Nanobody substitutions against a Belliella MoaD/ThiS family protein

The target is a MoaD/ThiS family protein from Belliella, or possibly one domain of it.

Target sequence: MKLIVKVFGRISEEIGESEFMIERSDNIASLKGEINAVYPQLKDLKFAIAVNKKLSTDSDKIPEGAEIALLPPFSGG

Starting nanobody: QVQLVESGGGLVQAGGSLRLSCAASGSVSGTYAMGWYRQAPGKQRDFLAVIAPEGSTAYADSVKGRFTISRDNAKNTAYLQMNSLKVEDTAVYYCAAFNLDYPGGEYWGQGTQVTVSS

Predicted starting complex, target first:
Amino acid sequence: MKLIVKVFGRISEEIGESEFMIERSDNIASLKGEINAVYPQLKDLKFAIAVNKKLSTDSDKIPEGAEIALLPPFSGG
Amino acid sequence: QVQLVESGGGLVQAGGSLRLSCAASGSVSGTYAMGWYRQAPGKQRDFLAVIAPEGSTAYADSVKGRFTISRDNAKNTAYLQMNSLKVEDTAVYYCAAFNLDYPGGEYWGQGTQVTVSS
């Protein structure tokens, strides 16, 4: 089951798109791994992830049909 | 569509505090995440903090414990309380809003200067 991922800021600039589809992972940590596999240029960027409009942590589970947003990356921190 | 106006910047002594405000106007819905970023001369723009519509937050490690983001949804305004300021915090501070319902829906303010003197 694929999810739509919305992207903003430098993330969008790096991949050349404002959204993409990706297979649903069980949790945020696994989703980050899948994103890095599809878009290796994001590997060194840390970004905040919202799931259904709530900011998430790596252990948070991802419901079926969730809306995902990647908010512009952290740096220096 | 959406316009963001930052305020509260200025000159402050090291160790001091400032509170930045970012008022959003125009066609604003309750689905925007709001965030604060900064850019020092010759450097890339740095993420500082972001707050979701329901109030969950995330912070850059460099400012965690010193900076607090908050929002007033009735006023469509985000705030950044900056404590224990250091000379390294000198930068132009930018507010951003991200429409979580619409890909590519992002807006940026023009920035407000914060200068921390030793």
């Amino acid at each position: 089951m694929k999810l739509i991922v919305k992207v903003f800021g430098r993330i969008s600039e790096e991949i050349g798109e404002s959204e993409f589809m990706i297979e649903r992972s069980d949790n945020i940590a696994s989703l980050k791994g899948e994103i890095n596999a599809v878009y290796p240029q994001l590997k060194d960027l840390k970004f905040a992830i919202a799931v259904n409009k709530k900011l998430s942590t790596d252990s948070d589970k991802i419901p079926e049909g969730a809306e995902i947003a990647l908010l512009p990356p952290f740096s220096g921190g | 569509q959406v316009q963001l106006v930052e305020s509260g910047g200025g000159l402050v002594q090291a160790g001091g505090s400032l509170r930045l405000s970012c008022a959003a106007s125009g066609s604003v819905s309750g689905t925007y995440a709001m965030g604060w970023y900064r850019q020092a001369p010759g450097k890339q723009r740095d993420f500082l903090a972001v707050i979701a519509p329901e109030g969950s937050t995330a912070y850059a490690d460099s400012v965690k414990g010193r900076f607090t983001i908050s929002r007033d949804n009735a006023k469509n305004t985000a705030y950044l309380q900056m404590n224990s300021l250091k000379v390294e915090d000198t930068a132009v501070y930018y507010c951003a809003a991200f429409n979580l319902d619409y890909p590519g829906g992002e807006y940026w303010g023009q920035g407000t200067q914060v200068t921390v003197s030793s």

The target's site combines hydrophobic Phe8, Leu55, Leu71 and Pro72 with basic Lys6, Lys53 and Lys54, and extends to the C-terminal tail. Numbering is sequential along each chain and follows no antibody scheme. Every structure and binding verdict here comes from computation, not experiment. Each mutant is made from, and compared with, the best design so far, called the template.

Mutant 1. L100V shortens a CDR3 leucine that rests against target Lys53. Predicted binding is much weaker, and no reliable complex emerges. Leucine's reach may matter, or valine's branching near the backbone may distort the loop.

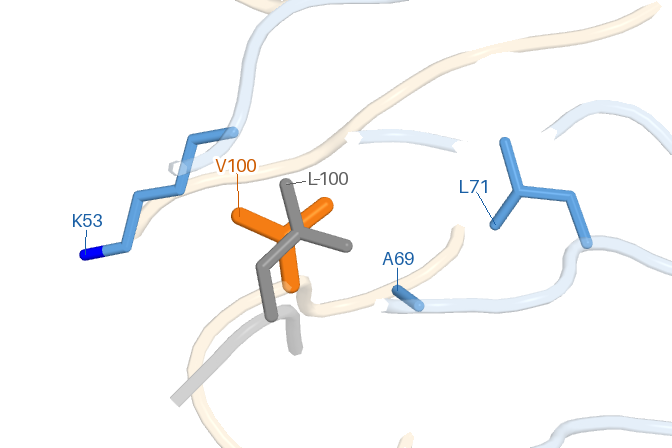
L100V near target Lys53, Ala69 and Leu71, with the old side chain gray, the new one orange and target residues blue. Throughout, dashed lines are the polar contacts of just the one model drawn; the text follows the consensus of the predictions, so the two can differ.

Mutant 2. L100R+D101N replaces that leucine and binder Asp101, which forms a salt bridge with target Lys53 but lies near acidic Glu67. The mutant is far less likely to bind, by the model, and its placement is uncertain. Removing an acid and adding arginine beside a target lysine plausibly turns attraction into repulsion.

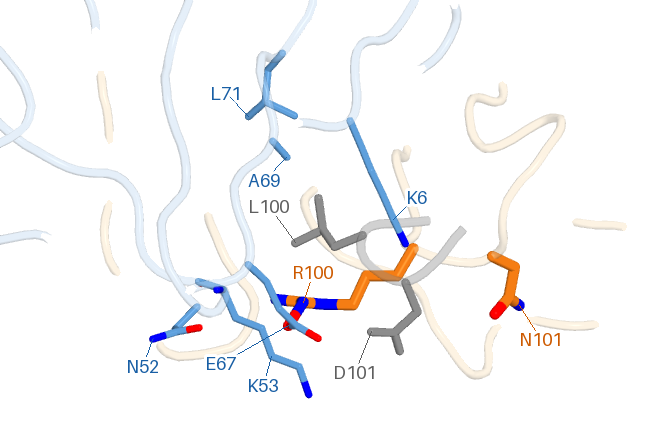
L100R+D101N near target Lys6, Lys53 and Glu67.

Mutant 3. G105R+E106M alters CDR3, where Gly105 grazes target Phe8, and Glu106 contacts that ring and hydrogen-bonds to the target's Gly9 backbone. Predicted affinity is essentially unchanged, so the template stays. Arg105 remains peripheral, Met106 meets target Gly9 and Pro72, and binder Gly104 gains backbone hydrogen bonds with target Val7 and Gly9. These may offset the lost glutamate contacts.

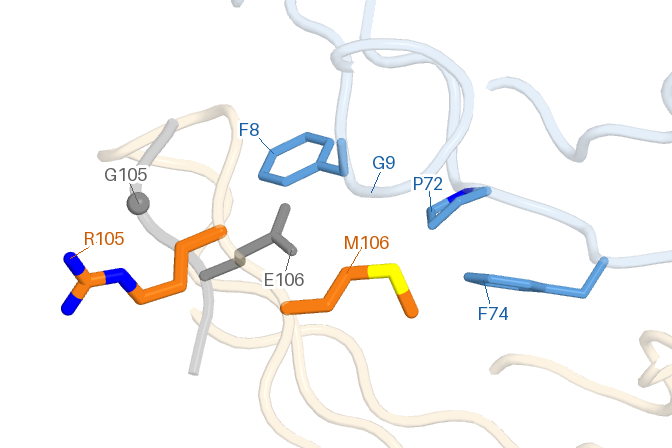
G105R+E106M near target Phe8, Gly9 and Pro72.

Mutant 4. S56E replaces a CDR2 serine hydrogen-bonded to the backbone of target Leu55. The modelled interaction gets weaker. Glutamate lies against target Lys54 and Leu55 without forming a salt bridge, apparently a poor exchange for the hydrogen bond.

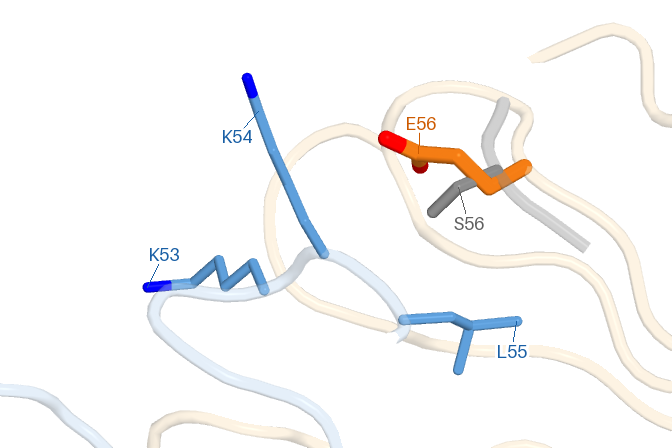
S56E near target Lys53, Lys54 and Leu55.

Mutant 5. T31E+S56W+L100A+Y102Q spans all three CDRs. Binder Thr31 and Leu100 contact target Lys53, binder Ser56 bonds to target Leu55, and binder Tyr102 brushes target Lys6 and Phe8. Predicted affinity decreases sharply, leaving no dependable structure. Changing Leu100 and Ser56, both already sensitive alone, may be responsible.

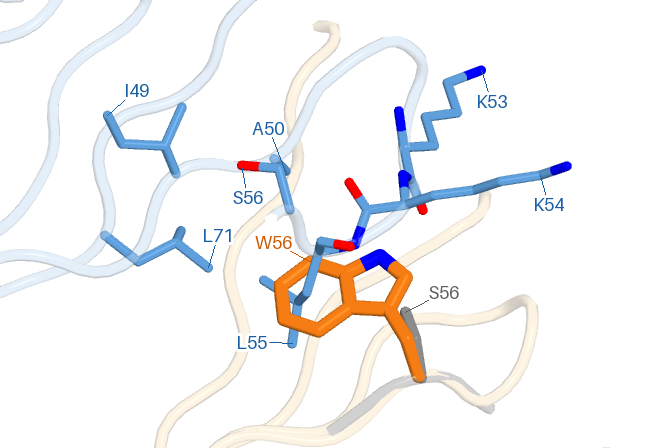
S56W, overlaid on the template's pose, near target Lys53, Lys54 and Leu55.

Mutant 6. G105E puts an acid in place of the CDR3 glycine that skims target Phe8. Predicted binding is stronger, and this becomes the template. Glu105 itself hardly touches the target, but the backbone of binder Leu100 gains a hydrogen bond to target Lys6. The benefit may be indirect, through loop shape or added negative charge near a basic site.

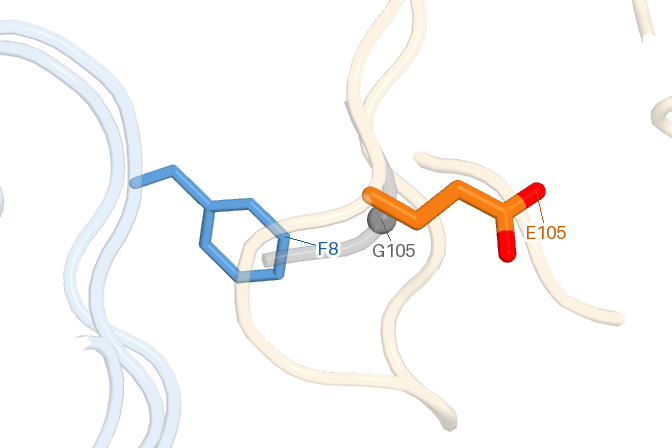
G105E beside target Phe8.

Mutant 7. L100D+D101I reverses the hydrophobic and acidic pair that engages target Lys53 through its side chains and Lys6 through its backbone. The modelled interaction gets far weaker, with no trustworthy pose. The pair's net charge is unchanged, which suggests that the location of each group matters.

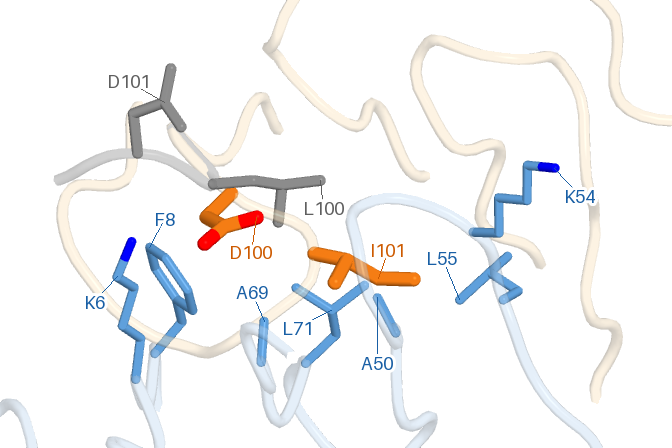
L100D+D101I, overlaid on the template's pose, near target Lys6, Phe8 and Ala69.

Mutant 8. N99D+L100E+D101Y+P103K changes the same pair, along with binder Asn99, which grazes target Phe8, and binder Pro103, which lies on target Lys6, Ser18 and Glu19. By the model, binding is much less likely, and contacts cannot be assigned. Losing Leu100 and the salt bridge is a plausible cause, though neither is isolated here.

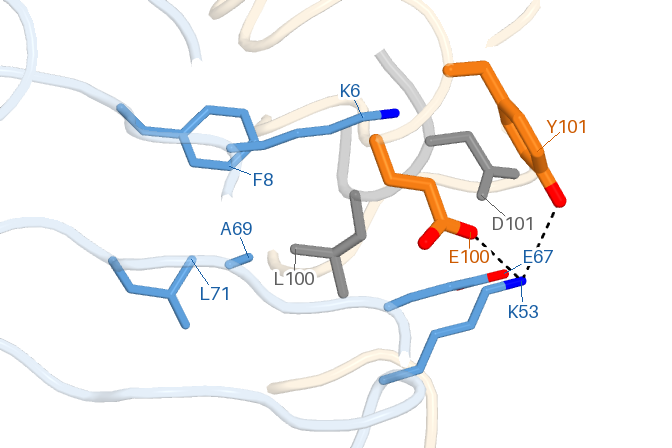
L100E+D101Y near target Lys6, Lys53 and Glu67.

Mutant 9. A52F enlarges a CDR2 alanine that sits against target Leu55. Predicted affinity decreases steeply, even though the ring reaches target Ala50, Leu55 and Leu71. The contacts do not explain the loss; crowding is one possibility.

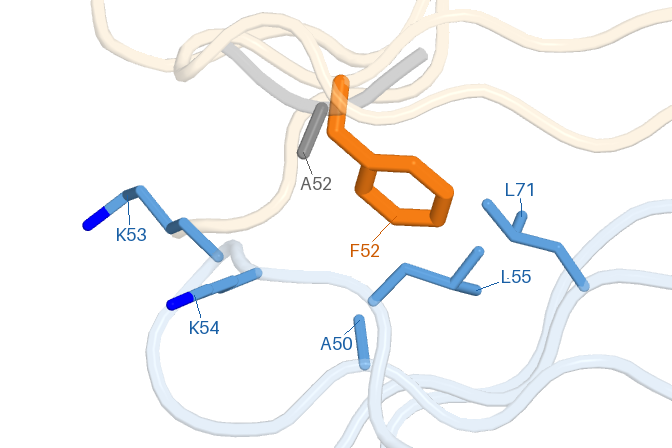
A52F near target Ala50, Leu55 and Leu71.

Mutant 10. A33V+P53Y+T57F+P103V alters CDR1 and CDR2 residues that only brush target Leu71, Lys53 and Leu55, respectively, and the CDR3 proline on target Lys6, Ser18 and Glu19. The modelled interaction gets much stronger, and all four substitutions enter the template. Val33 packs against target Leu55 and Leu71, Val103 keeps the proline's partners, Phe57 stays marginal and Tyr53 makes no lasting contact. Framework Lys43 and Gln44 gain packing with target Gly77 and Arg10, respectively, while the binder loses Ala52's packing and Leu100's hydrogen bond. Better hydrophobic filling by Val33 could explain the gain, but its share cannot be separated.

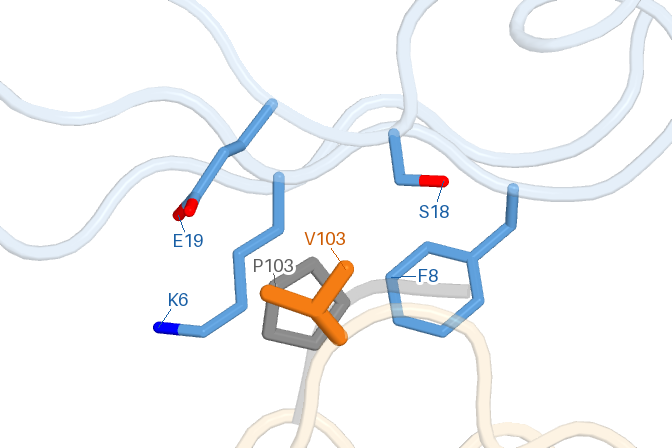
P103V near target Lys6, Ser18 and Glu19.

Mutant 11. V33F+F98M+V103Y+E106L replaces both new valines, the glutamate at target Phe8 and Gly9, and binder Phe98, which contacts target Phe8, Leu71 and Pro72. Predicted binding is far weaker. The nanobody shifts: Phe33 adds target Ala50, but Met98 and Leu106 both lose target Phe8, and Tyr103 keeps only target Ser18. Uncovering that phenylalanine probably contributes.

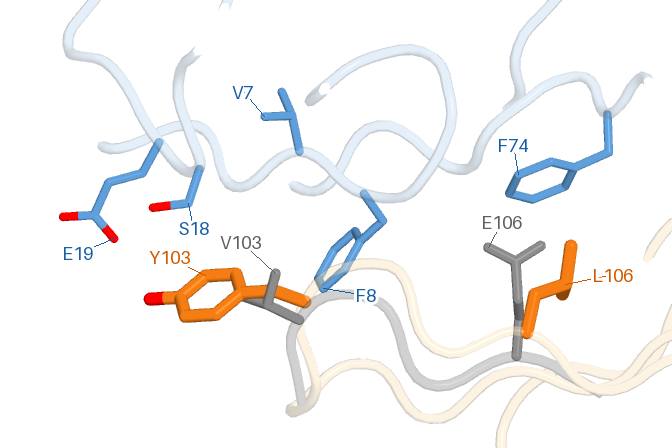
V103Y+E106L near target Phe8, Ser18 and Phe74, with the template overlaid on the mutant's pose.

Mutant 12. F57R+F98Y changes a residue that grazes target Leu55 and adds a hydroxyl to the ring on target Phe8, Leu71 and Pro72. There is a large decrease in predicted affinity. Both positions keep their partners, but binder Val33, Tyr37 and Lys43 lose packing with target Leu55, Pro72 and Gly77, respectively. The hydroxyl may suit the hydrophobic patch poorly, or arginine may be unwelcome near the target's lysines.

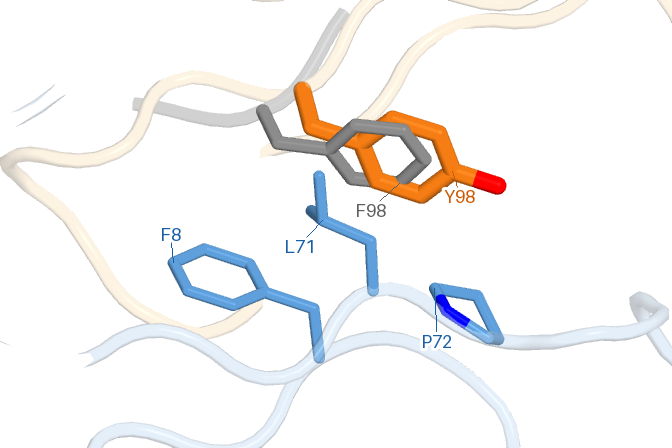
F98Y near target Phe8, Leu71 and Pro72.

Mutant 13. G30H+Y102A replaces a CDR1 glycine lightly touching target Lys53 and a CDR3 tyrosine lightly touching target Lys6 and Phe8. Predicted affinity increases, and both substitutions carry forward. The new residues remain peripheral, and binder Val103 loses contact with target Lys6, so the contacts offer no clear reason for the gain.

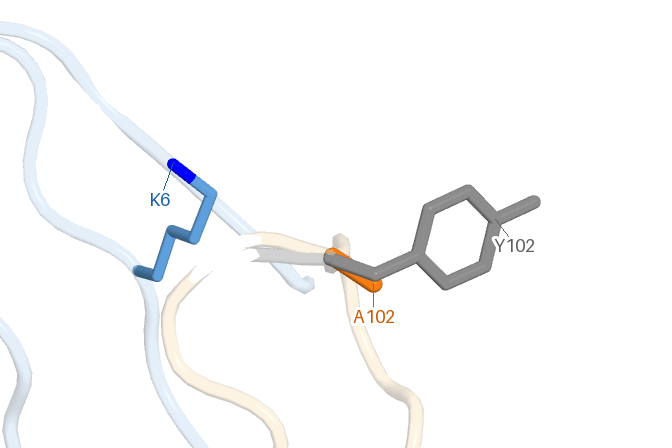
Y102A beside target Lys6.

Mutant 14. V33Y+A52K+A58W+V103D enlarges three binder residues on or near target Leu55 and puts an acid where valine meets target Ser18 and Glu19. The model finds this mutant far less likely to bind and cannot place it reliably. Crowding around target Leu55 and repulsion from Glu19 are both plausible.

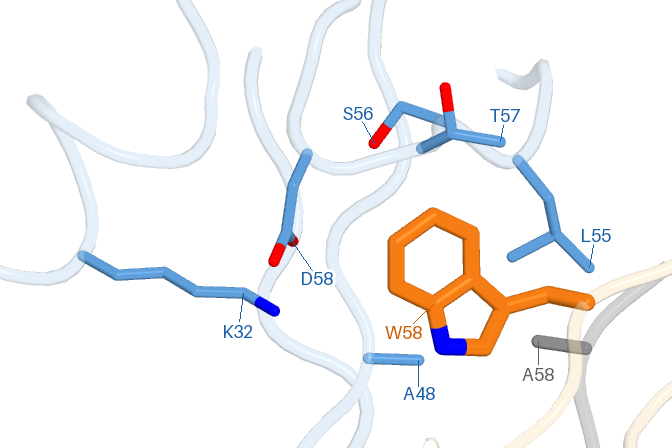
A58W near target Ala48, Leu55 and Ser56.

Mutant 15. E54Y+S56D+F57T+L100F changes the CDR2 stretch along target Lys54 and Leu55, and the leucine now nestled against target Phe8, Lys53 and Ala69. Much weaker predicted binding follows, without a credible complex. The serine's hydrogen bond is presumably lost, and phenylalanine may not fit the leucine's space.

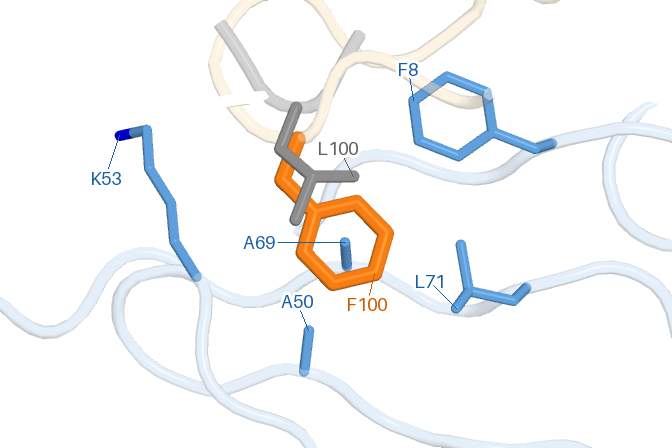
L100F, overlaid on the template's pose, near target Phe8, Lys53 and Ala69.

Mutant 16. I51R+N99K+V103F+E106Y replaces residues that skim target Leu55 and Phe8, the valine on target Ser18 and Glu19, and the glutamate bonded to target Gly9. The modelled interaction weakens greatly, and the pose is unresolved. Extra positive charge facing a lysine-rich site may contribute, as may the bulky rings.

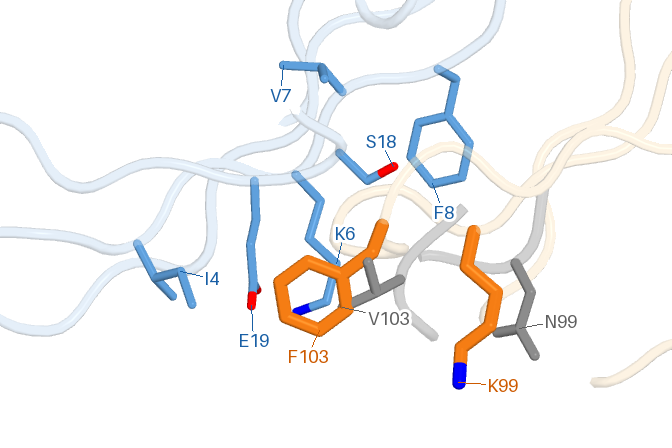
N99K+V103F, overlaid on the template's pose, near target Phe8, Ser18 and Glu19.

Mutant 17. I51K+F98M+G104M+E105I removes the ring on target Phe8, Leu71 and Pro72, and changes three residues in glancing contact with target Leu55 or Phe8. Predicted affinity decreases greatly, with no reliable contacts to inspect. Lost aromatic packing, a more positive charge and reduced loop flexibility are all candidate causes.

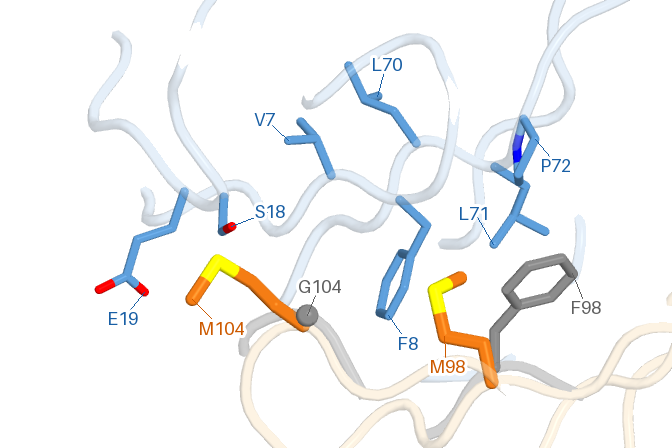
F98M+G104M, overlaid on the template's pose, near target Phe8, Leu71 and Pro72.

The best design is mutant 13, carrying G30H+A33V+P53Y+T57F+Y102A+P103V+G105E. Its predicted binding is much stronger than the starting nanobody's, and its interface is modelled with confidence.

Final sequence: QVQLVESGGGLVQAGGSLRLSCAASGSVSHTYVMGWYRQAPGKQRDFLAVIAYEGSFAYADSVKGRFTISRDNAKNTAYLQMNSLKVEDTAVYYCAAFNLDAVGEEYWGQGTQVTVSS

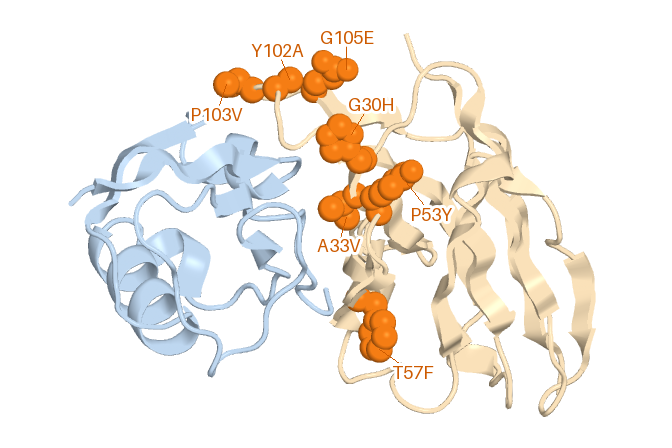
The final complex, with the target pale blue, the binder pale orange and side chains that differ from the start as orange spheres.

The predictions favor closely fitted hydrophobic side chains at the centre: binder Phe98 on target Phe8, Leu71 and Pro72; binder Leu100 on target Phe8, Lys53 and Ala69; and binder Val33 and Val50 on target Leu55 and Leu71. Around them, binder Ser56 supplies a short hydrogen-bonding side chain, and binder Asp101 an acid for target Lys53, although Asp101 is never changed alone. Framework Tyr37, Gln44, Asp46 and Phe47 hold the target's tail and remain untested.

On the binder, the model also favors glutamate at 105 and a small residue at 52, and accepts valine at 103. It disfavors replacing Leu100 or Ser56 and, judging from combined substitutions, altering Phe98 or adding bulk or positive charge around target Leu55.